# Side-chain replacements in an antibody Fv modelled against RsfS

A tryptophan on a β-strand marks this site on the ribosomal silencing factor RsfS, between acidic loop residues and a helical patch of aromatics and leucines. All structures and outcomes here are model predictions, untested by experiment.

Target: MRDLAVAALEDAKGQDIQVIDLADRSSFADYMIIVSGTSTRQVKAMSDRLIDNVRAHGIRPLGVEGAREAEWILVDLADVVVHLMLPQTRAFYNLEKLWAAPPASRSLRA

Starting Fv: VH: EVQLVESGGGLVQPGGSLRLSCAASGYKFNHYDIHWVRQAPGKGLEWIGGIPLSFLKTIFSPKFKGRFTISADTSKNTAYLQMNSLRAEDTAVYYCARAFPLLPLDYWGQGTLVTVSS VL: DIQMTQSPSSLSASVGDRVTITCRASSSDIGDKLHWYQQKPGKAPKLLIYSASTLQSGVPSRFSGSRSGTDFTLTISSLQPEDFATYYCQQLDSYTYVRTFGQGTKVEIK

Modelled complex:
């Protein structure tokens, strides 16, 4: 799943694709993938391409959130969660910094 | 079905502290934000702040920064509002609500009453 | 912070009336990030309309939202008995992600 998702995002010209291994840090997924699109249109297009590619391999997403507005889209692929974001939104929320922290510190802080 | 249940409200003296809980169920807790909103008796809604459950950054209304803290325990699907140095004007019903990041508050709890009185 | 001016503060109307409620933002920086909520006495607010004009699932089509510049409008085309409530707009600041509610509009039976 991870490699399929990355390949789909690369084909869709996704920017700054980052894969984060969550196996020992979270129970909600094994991997998180973060990717930027330069516009809401590209964010939507990347999401659609990702969904189409996983469906072509017999896999149905468990959920898709945020696709109407397309400033931030979450695609839940069960063991992999994909975040597709505008660059300024991604910088503000700083997902990479959260998951780079030691395992015991995840999501417990205000 | 999505449910949010607030608890921990009650009567507290001025200068005291109280921690509210928001227990979430029926959805992937880590995919959404939890926000706290309060409403004083007979008054409008007032946003306190929100915590992204996949992110590091808590976002607060400037009015509440310093006295209130928002936290969460993803293993319990629960968010918290810690309120310190409480004043009479903090008397309100406190709601928790869910939002996908950058989107509206689509599901709300029923609220819990906090009364700050001597 | 972006200020939201909601008008009127209250209104009286009869069943079947067309009702219009307006929120004005102090800045255009919010784009379409204005949402409408309905609250009945003793109940939590309920989302009606989001992103200025998109109807939330399960909300009757007599509710609509529109935008003209910094003016956002909630319209109830034919008021029903269950629509007597207080209505709040809420904006999301595009730069700080701070959320602000309008002061509310109470719709009462005439």
């Amino acid at each position: 799943m991870r490699d399929l998702a990355v390949a789909a995002l690369e084909d869709a010209k996704g920017q700054d694709i980052q894969v984060i291994d969550l196996a020992d840090r979270s129970s909600f997924a094994d991997y998180m993938i973060i990717v930027s699109g330069t516009s809401t249109r590209q964010v939507k297009a990347m999401s659609d391409r990702l969904i189409d590619n996983v469906r072509a391999h017999g896999i149905r997403p468990l959920g898709v959130e945020g696709a109407r507005e397309a400033e931030w889209i979450l695609v839940d692929l069960a063991d992999v969660v994909v975040h597709l974001m505008l660059p300024q939104t991604r910088a503000f929320y700083n997902l990479e910094k959260l998951w780079a922290a030691p395992p015991a510190s995840r999501s417990l802080r205000a | 079905e999505v449910q949010l249940v607030e608890s921990g409200g009650g009567l507290v003296q001025p200068g005291g502290s109280l921690r509210l809980s928001c227990a979430a169920s029926g959805y992937k807790f880590n995919h959404y934000d939890i926000h706290w909103v309060r409403q004083a008796p007979g008054k409008g809604l007032e946003w306190i702040g929100g915590i992204p459950l996949s992110f590091l950054k808590t976002i607060f209304s400037p009015k509440f920064k310093g006295r209130f803290t928002i936290s969460a325990d993803t293993s319990k699907n629960t968010a918290y509002l810690q309120m310190n140095s409480l004043r009479a004007e903090d008397t309100a019903v406190y709601y928790c609500a869910r939002a996908f990041p950058l989107l509206p508050l689509d599901y709300w709890g029923q609220g819990t009453l906090v009364t700050v009185s001597s | 912070d972006i200020q939201m001016t909601q008008s009127p503060s209250s209104l009286s109307a009869s069943v079947g009336d067309r009702v219009t409620i307006t929120c004005r933002a102090s800045s255009s920086d919010i784009g379409d990030k204005l949402h409408w909520y309905q609250q009945k006495p003793g109940k939590a607010p309920k989302l009606l309309i989001y992103s200025a004009s998109t109807l939330q699932s399960g909300v009757p089509s007599r509710f609509s939202g529109s935008r003209s510049g910094t003016d956002f409008t909630l319209t109830i085309s034919s008021l029903q008995p269950e629509d007597f409530a207080t209505y709040y707009c809420q904006q999301l600041d595009s730069y700080t992600y701070v959320r602000t509610f309008g002061q509310g509009t109470k719709v009462e039976i005439k």

Binder residues carry H: (heavy chain) or L: (light chain) and are numbered sequentially along each chain; unprefixed residues belong to the target. Each step is compared with the parent, the best design so far.

## 1. H:Phe55→Val

In CDR-H2, H:Phe55 lies against Trp72, Tyr93 and Leu95. With valine, predicted affinity is higher, and the variant becomes the parent. Valine keeps Tyr93 and Leu95 but gives up Trp72; elsewhere, H:Leu102 gains Glu71 and H:Ile59 loses Tyr93. A compact hydrophobe may fit this aromatic-lined space more easily.

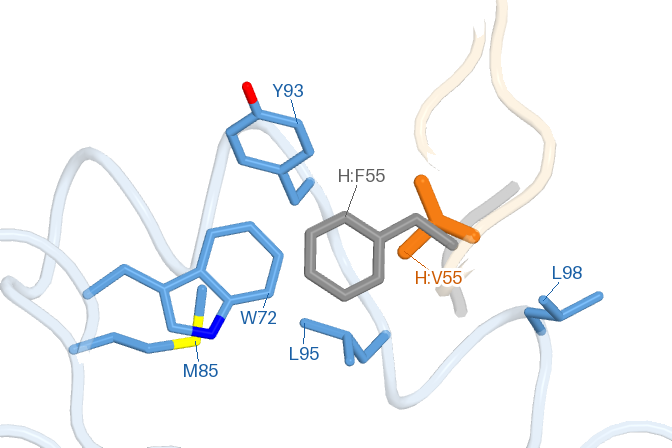
H:Phe55→Val near Trp72, Tyr93 and Leu95, with the old side chain gray, the new one orange and target residues blue. Dashes in these pictures mark polar contacts in a single prediction; the text counts only contacts that most of the models share.

## 2. H:His31→Phe

H:His31, in CDR-H1, touches the strand residues Leu74 and Asp76. Phenylalanine outperforms it in silico and is carried forward. The new ring additionally reaches Phe28 and Val81, although H:Ile59 slips off Phe92. A larger, nonpolar ring probably covers this mostly hydrophobic patch better.

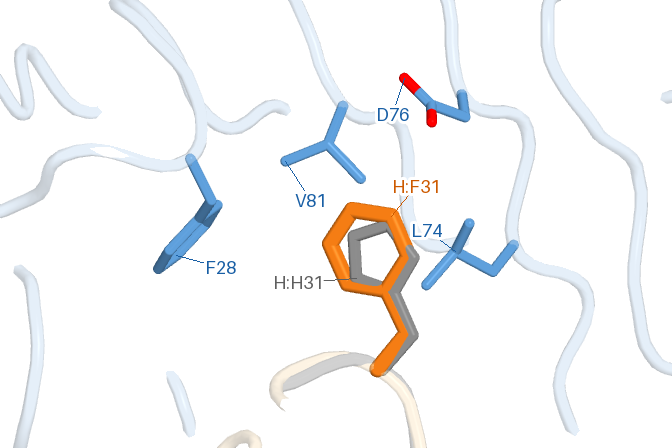
H:His31→Phe beside Phe28, Leu74, Asp76 and Val81.

## 3. H:Tyr32→Asp

The neighbouring H:Tyr32 rests on Glu65 and hydrogen-bonds to it. The aspartate variant is far inferior by the score and is discarded. It yields no reliable binding geometry, so its contacts are unknown. Trading a hydrogen-bond donor for a negative charge beside a glutamate is plausibly repulsive.

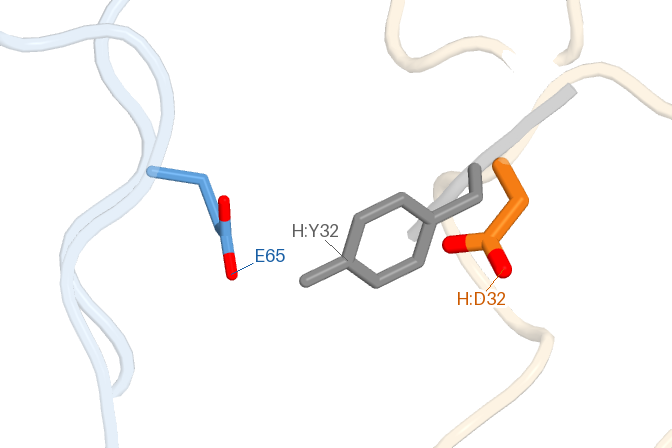
H:Tyr32→Asp near Glu65, with the variant overlaid on the parent's pose.

## 4. H:Lys28→Arg

H:Lys28, in CDR-H1, lies against Asp76 and forms a salt bridge with it. Arginine leaves predicted affinity essentially unchanged, so lysine stays. The bridge persists and a hydrogen bond to the Phe28 backbone appears, while H:Phe31 loses Asp76. Either cation seems adequate.

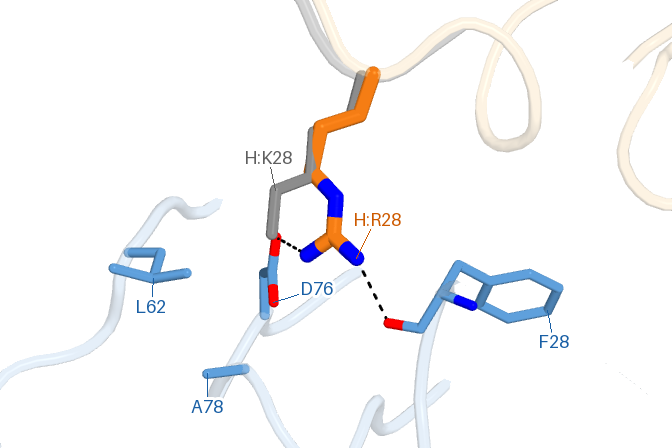
H:Lys28→Arg with Phe28, Leu62 and Asp76.

## 5. H:Pro52→Asn

H:Pro52, in CDR-H2, sits against Tyr93. The asparagine variant is superior by the score and takes over as parent. Asparagine still touches Tyr93, but its neighbours shift: H:Lys57 gains Tyr93 and loses a hydrogen bond to the Phe92 backbone, H:Ile59 regains Phe92, and H:Val55 leaves Tyr93. Removing proline's constraint may let the loop settle differently, though the contacts give no clear explanation.

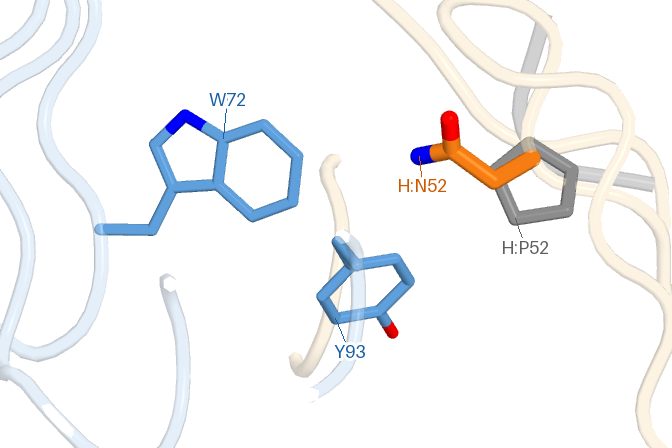
H:Pro52→Asn next to Trp72 and Tyr93.

## 6. H:Lys28→Arg

This replacement returns in the new parent, where H:Lys28 still pairs with Asp76. The two designs perform about equally in silico, and lysine is retained. Arginine again keeps the salt bridge and bonds to the Phe28 backbone as H:Phe31 loses Asp76; these changes may offset each other.

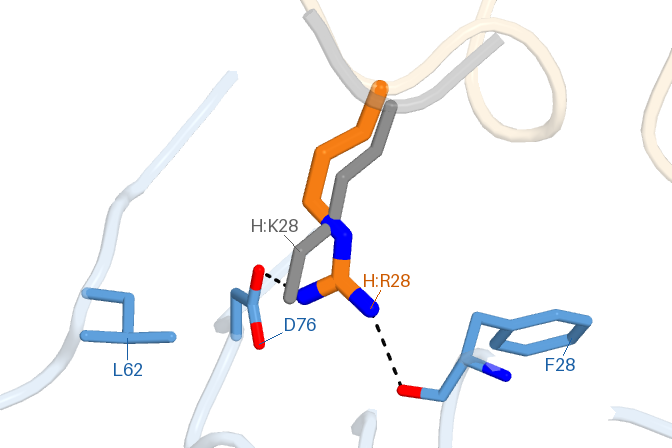
H:Lys28→Arg near Phe28, Leu62 and Asp76.

## 7. L:Lys33→Ser

In CDR-L1, L:Lys33 forms a salt bridge with the loop residue Glu71. Predicted affinity is lower with serine, and the parent stands. Short and uncharged, serine makes no lasting target contact, so the missing ion pair is the likely cost.

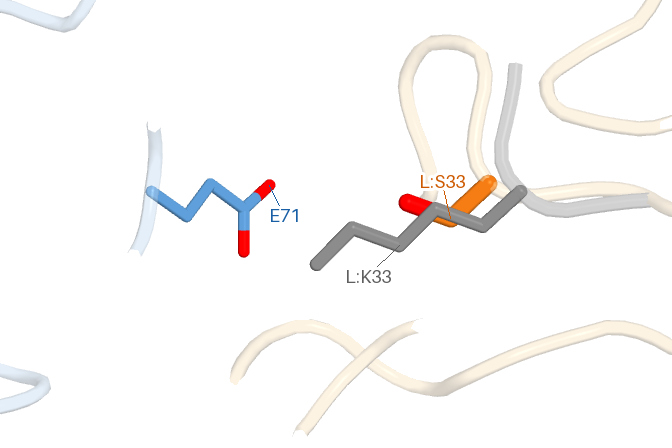
L:Lys33→Ser opposite Glu71.

## 8. H:Pro101→Thr

H:Pro101, in CDR-H3, leans on Trp72. Threonine underperforms by a wide margin in silico and is dropped. It still touches Trp72, and the only contact lost is between H:Leu102 and Glu71. That hardly explains so large a fall; proline may be holding the loop in shape.

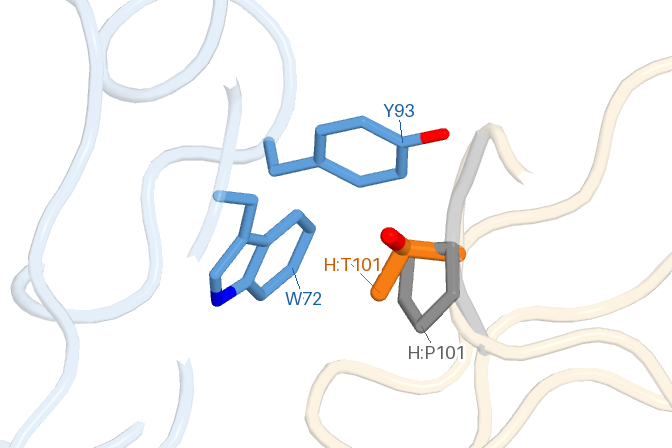
H:Pro101→Thr beside Trp72 and Tyr93.

## 9. H:Ile59→Met

H:Ile59, in CDR-H2, meets the helical Phe92. Methionine is inferior by the score, so isoleucine remains. The new side chain finds no stable partner on the target, and H:Lys57 loses Tyr93. A branched, less flexible residue may support this edge of the interface better.

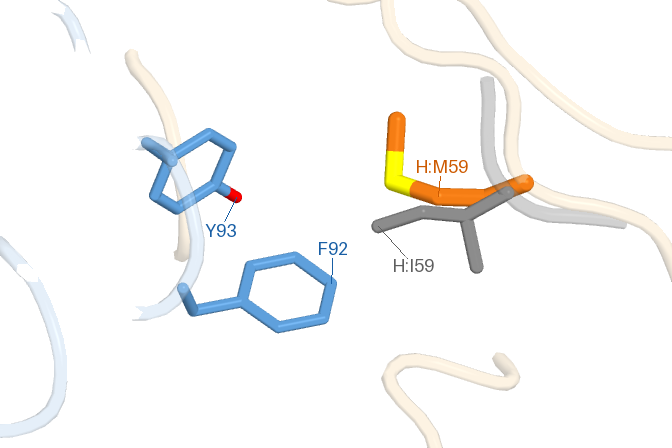
H:Ile59→Met near Phe92 and Tyr93.

## 10. H:Pro101→Ile

Here isoleucine replaces the proline that rests on Trp72. Predicted affinity is much lower, and proline is kept. Isoleucine touches both Trp72 and Tyr93, so lost contacts cannot explain the result. Since polar and nonpolar β-branched residues both do poorly, proline's ring or backbone restraint is probably what matters.

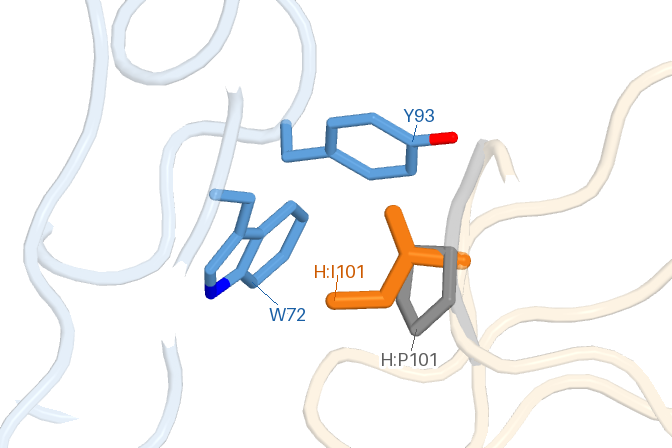
H:Pro101→Ile against Trp72 and Tyr93.

## 11. H:Phe31→Tyr

H:Phe31 covers Phe28, Leu74, Asp76 and Val81. Tyrosine is about level with it by the score and is not adopted. The same contacts remain, suggesting that the six-membered ring does the work and the hydroxyl is merely tolerated.

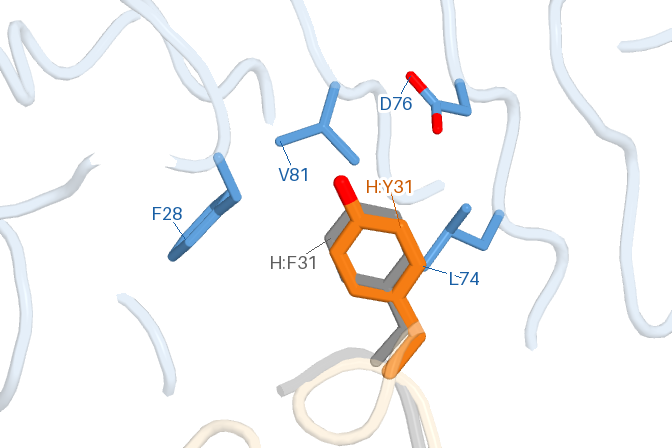
H:Phe31→Tyr among Phe28, Leu74, Asp76 and Val81.

## 12. H:Phe100→Tyr

In CDR-H3, H:Phe100 nestles among Glu65, Gly66, Trp72 and Leu74. The tyrosine variant underperforms in silico and is set aside. It preserves these contacts and adds hydrogen bonds to the backbone of Trp72 and Leu74. Those bonds may not repay the cost of desolvating a hydroxyl and fitting it against the strand.

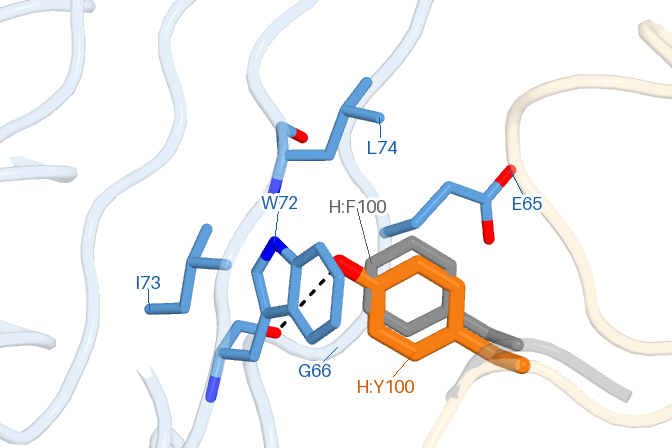
H:Phe100→Tyr with Glu65, Gly66, Trp72 and Leu74.

## 13. H:Ser54→Thr

H:Ser54, in CDR-H2, hydrogen-bonds to Trp99 through its backbone. Threonine gives higher predicted affinity, making this variant the parent. The bond survives and the side chain now touches Leu95, while L:Thr54 on the other chain gains a hydrogen bond to Arg68. The added methyl group probably fills a little hydrophobic space.

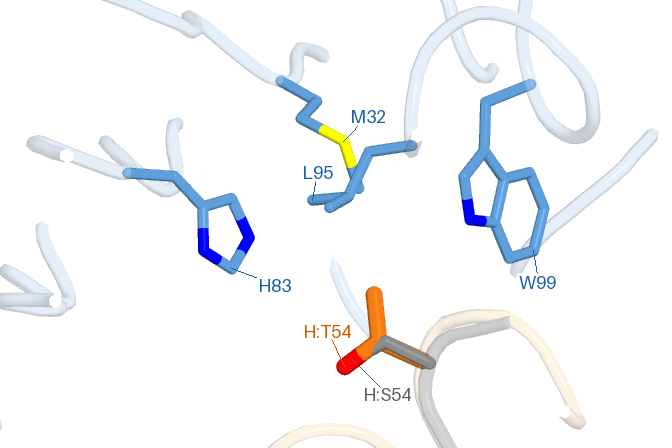
H:Ser54→Thr near Met32, His83, Leu95 and Trp99.

## 14. H:Phe31→Arg

Arginine replaces the ring spanning Phe28, Leu74, Asp76 and Val81. The result is markedly inferior by the score, and phenylalanine stays. Arginine keeps Leu74 and forms a salt bridge with Asp76 but abandons Phe28 and Val81. Elsewhere, Tyr93 exchanges H:Leu102 for H:Val55, and the L:Thr54 hydrogen bond to Arg68 disappears. Nonpolar coverage appears worth more here than another charge at Asp76, which already pairs with H:Lys28.

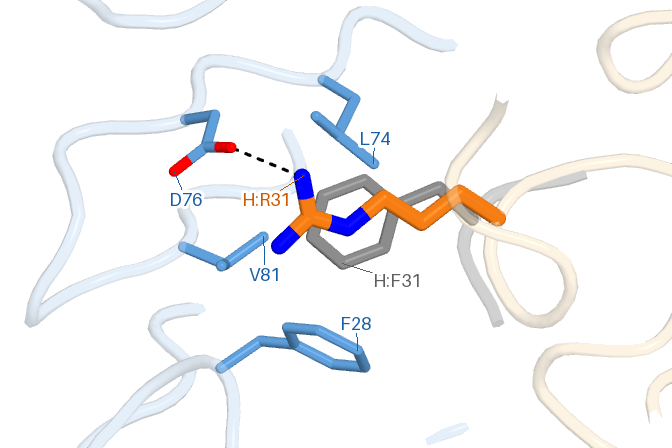
H:Phe31→Arg beside Phe28, Leu74, Asp76 and Val81.

## 15. H:Phe100→His

H:Phe100 still contacts Glu65, Gly66, Trp72 and Leu74. With histidine, predicted affinity is far lower, and the parent is unchanged. The smaller, more polar ring retains only Glu65 and Trp72, and L:Thr54 loses its hydrogen bond to Arg68. Aromaticity alone seems insufficient to fill this pocket.

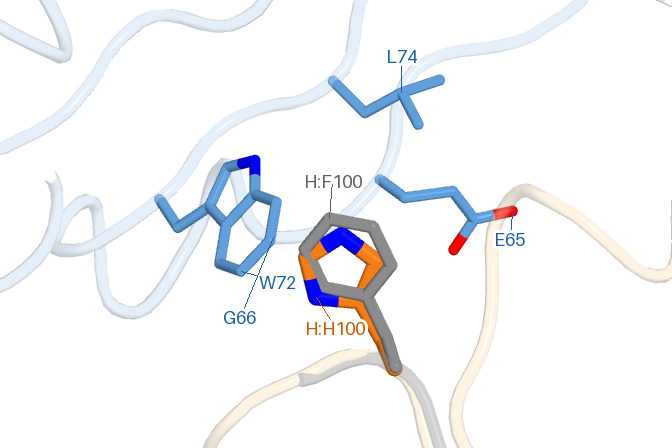
H:Phe100→His among Glu65, Gly66, Trp72 and Leu74.

## 16. H:Phe100→Ile

Isoleucine takes the place of the same phenylalanine, between Glu65, Gly66, Trp72 and Leu74. It strongly underperforms in silico and is not kept. Only the Glu65 contact survives, and H:Leu102 loses Glu71. Together with tyrosine and histidine, this suggests that the pocket needs a flat, nonpolar side chain with phenylalanine's reach.

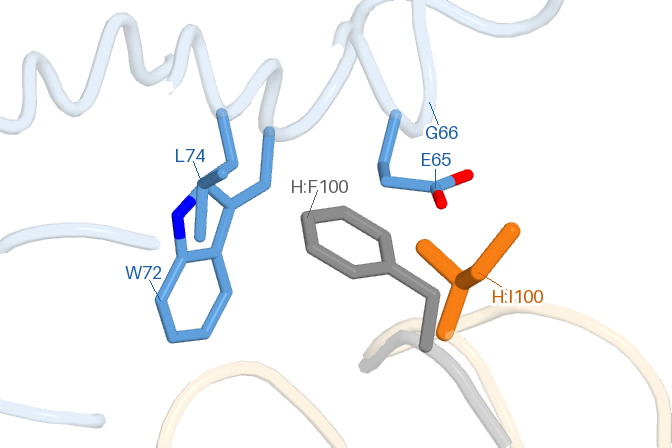
H:Phe100→Ile near Glu65, Gly66, Trp72 and Leu74.

## The resulting design

The best design arises in step 13 and carries H:His31→Phe + H:Pro52→Asn + H:Ser54→Thr + H:Phe55→Val. It is far superior to the starting Fv by the score, and its interface is modelled with confidence.

Final Fv: VH: EVQLVESGGGLVQPGGSLRLSCAASGYKFNFYDIHWVRQAPGKGLEWIGGINLTVLKTIFSPKFKGRFTISADTSKNTAYLQMNSLRAEDTAVYYCARAFPLLPLDYWGQGTLVTVSS VL: DIQMTQSPSSLSASVGDRVTITCRASSSDIGDKLHWYQQKPGKAPKLLIYSASTLQSGVPSRFSGSRSGTDFTLTISSLQPEDFATYYCQQLDSYTYVRTFGQGTKVEIK

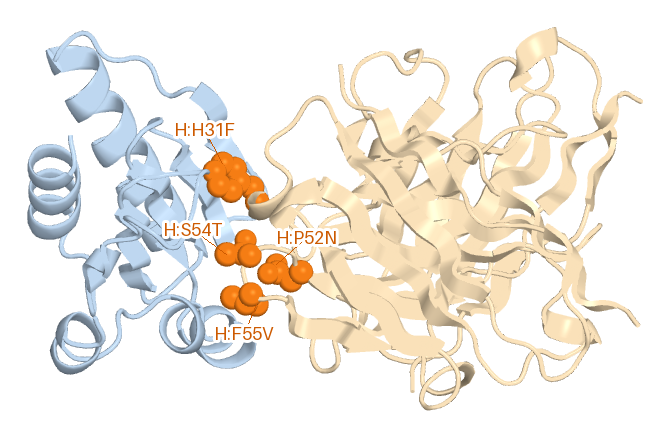
The whole final complex, with RsfS pale blue, the Fv pale orange and the side chains that differ from the start as orange spheres.

## What the predictions favor

Over the target's strands, the predictions favor nonpolar rings: H:Phe100 at Trp72 and Leu74, H:Pro101 on Trp72, and phenylalanine or tyrosine at H:31, reaching Phe28 and Val81. Along the helical patch they favor compact residues, with H:Asn52 at Tyr93, H:Thr54 and H:Val55 at Leu95, and the branched H:Ile59 at Phe92. The acidic residues suit complementary partners: H:Tyr32 for Glu65, L:Lys33 for Glu71, and lysine or arginine at H:28 for Asp76.

The models argue against an acid facing Glu65, removal of the charge facing Glu71, arginine at H:31, methionine at H:59 and any tested substitute for H:Phe100 or H:Pro101. An extra hydrogen bond or salt bridge does not by itself raise predicted affinity here; the shape and nonpolar fit of the side chain appear to count for more.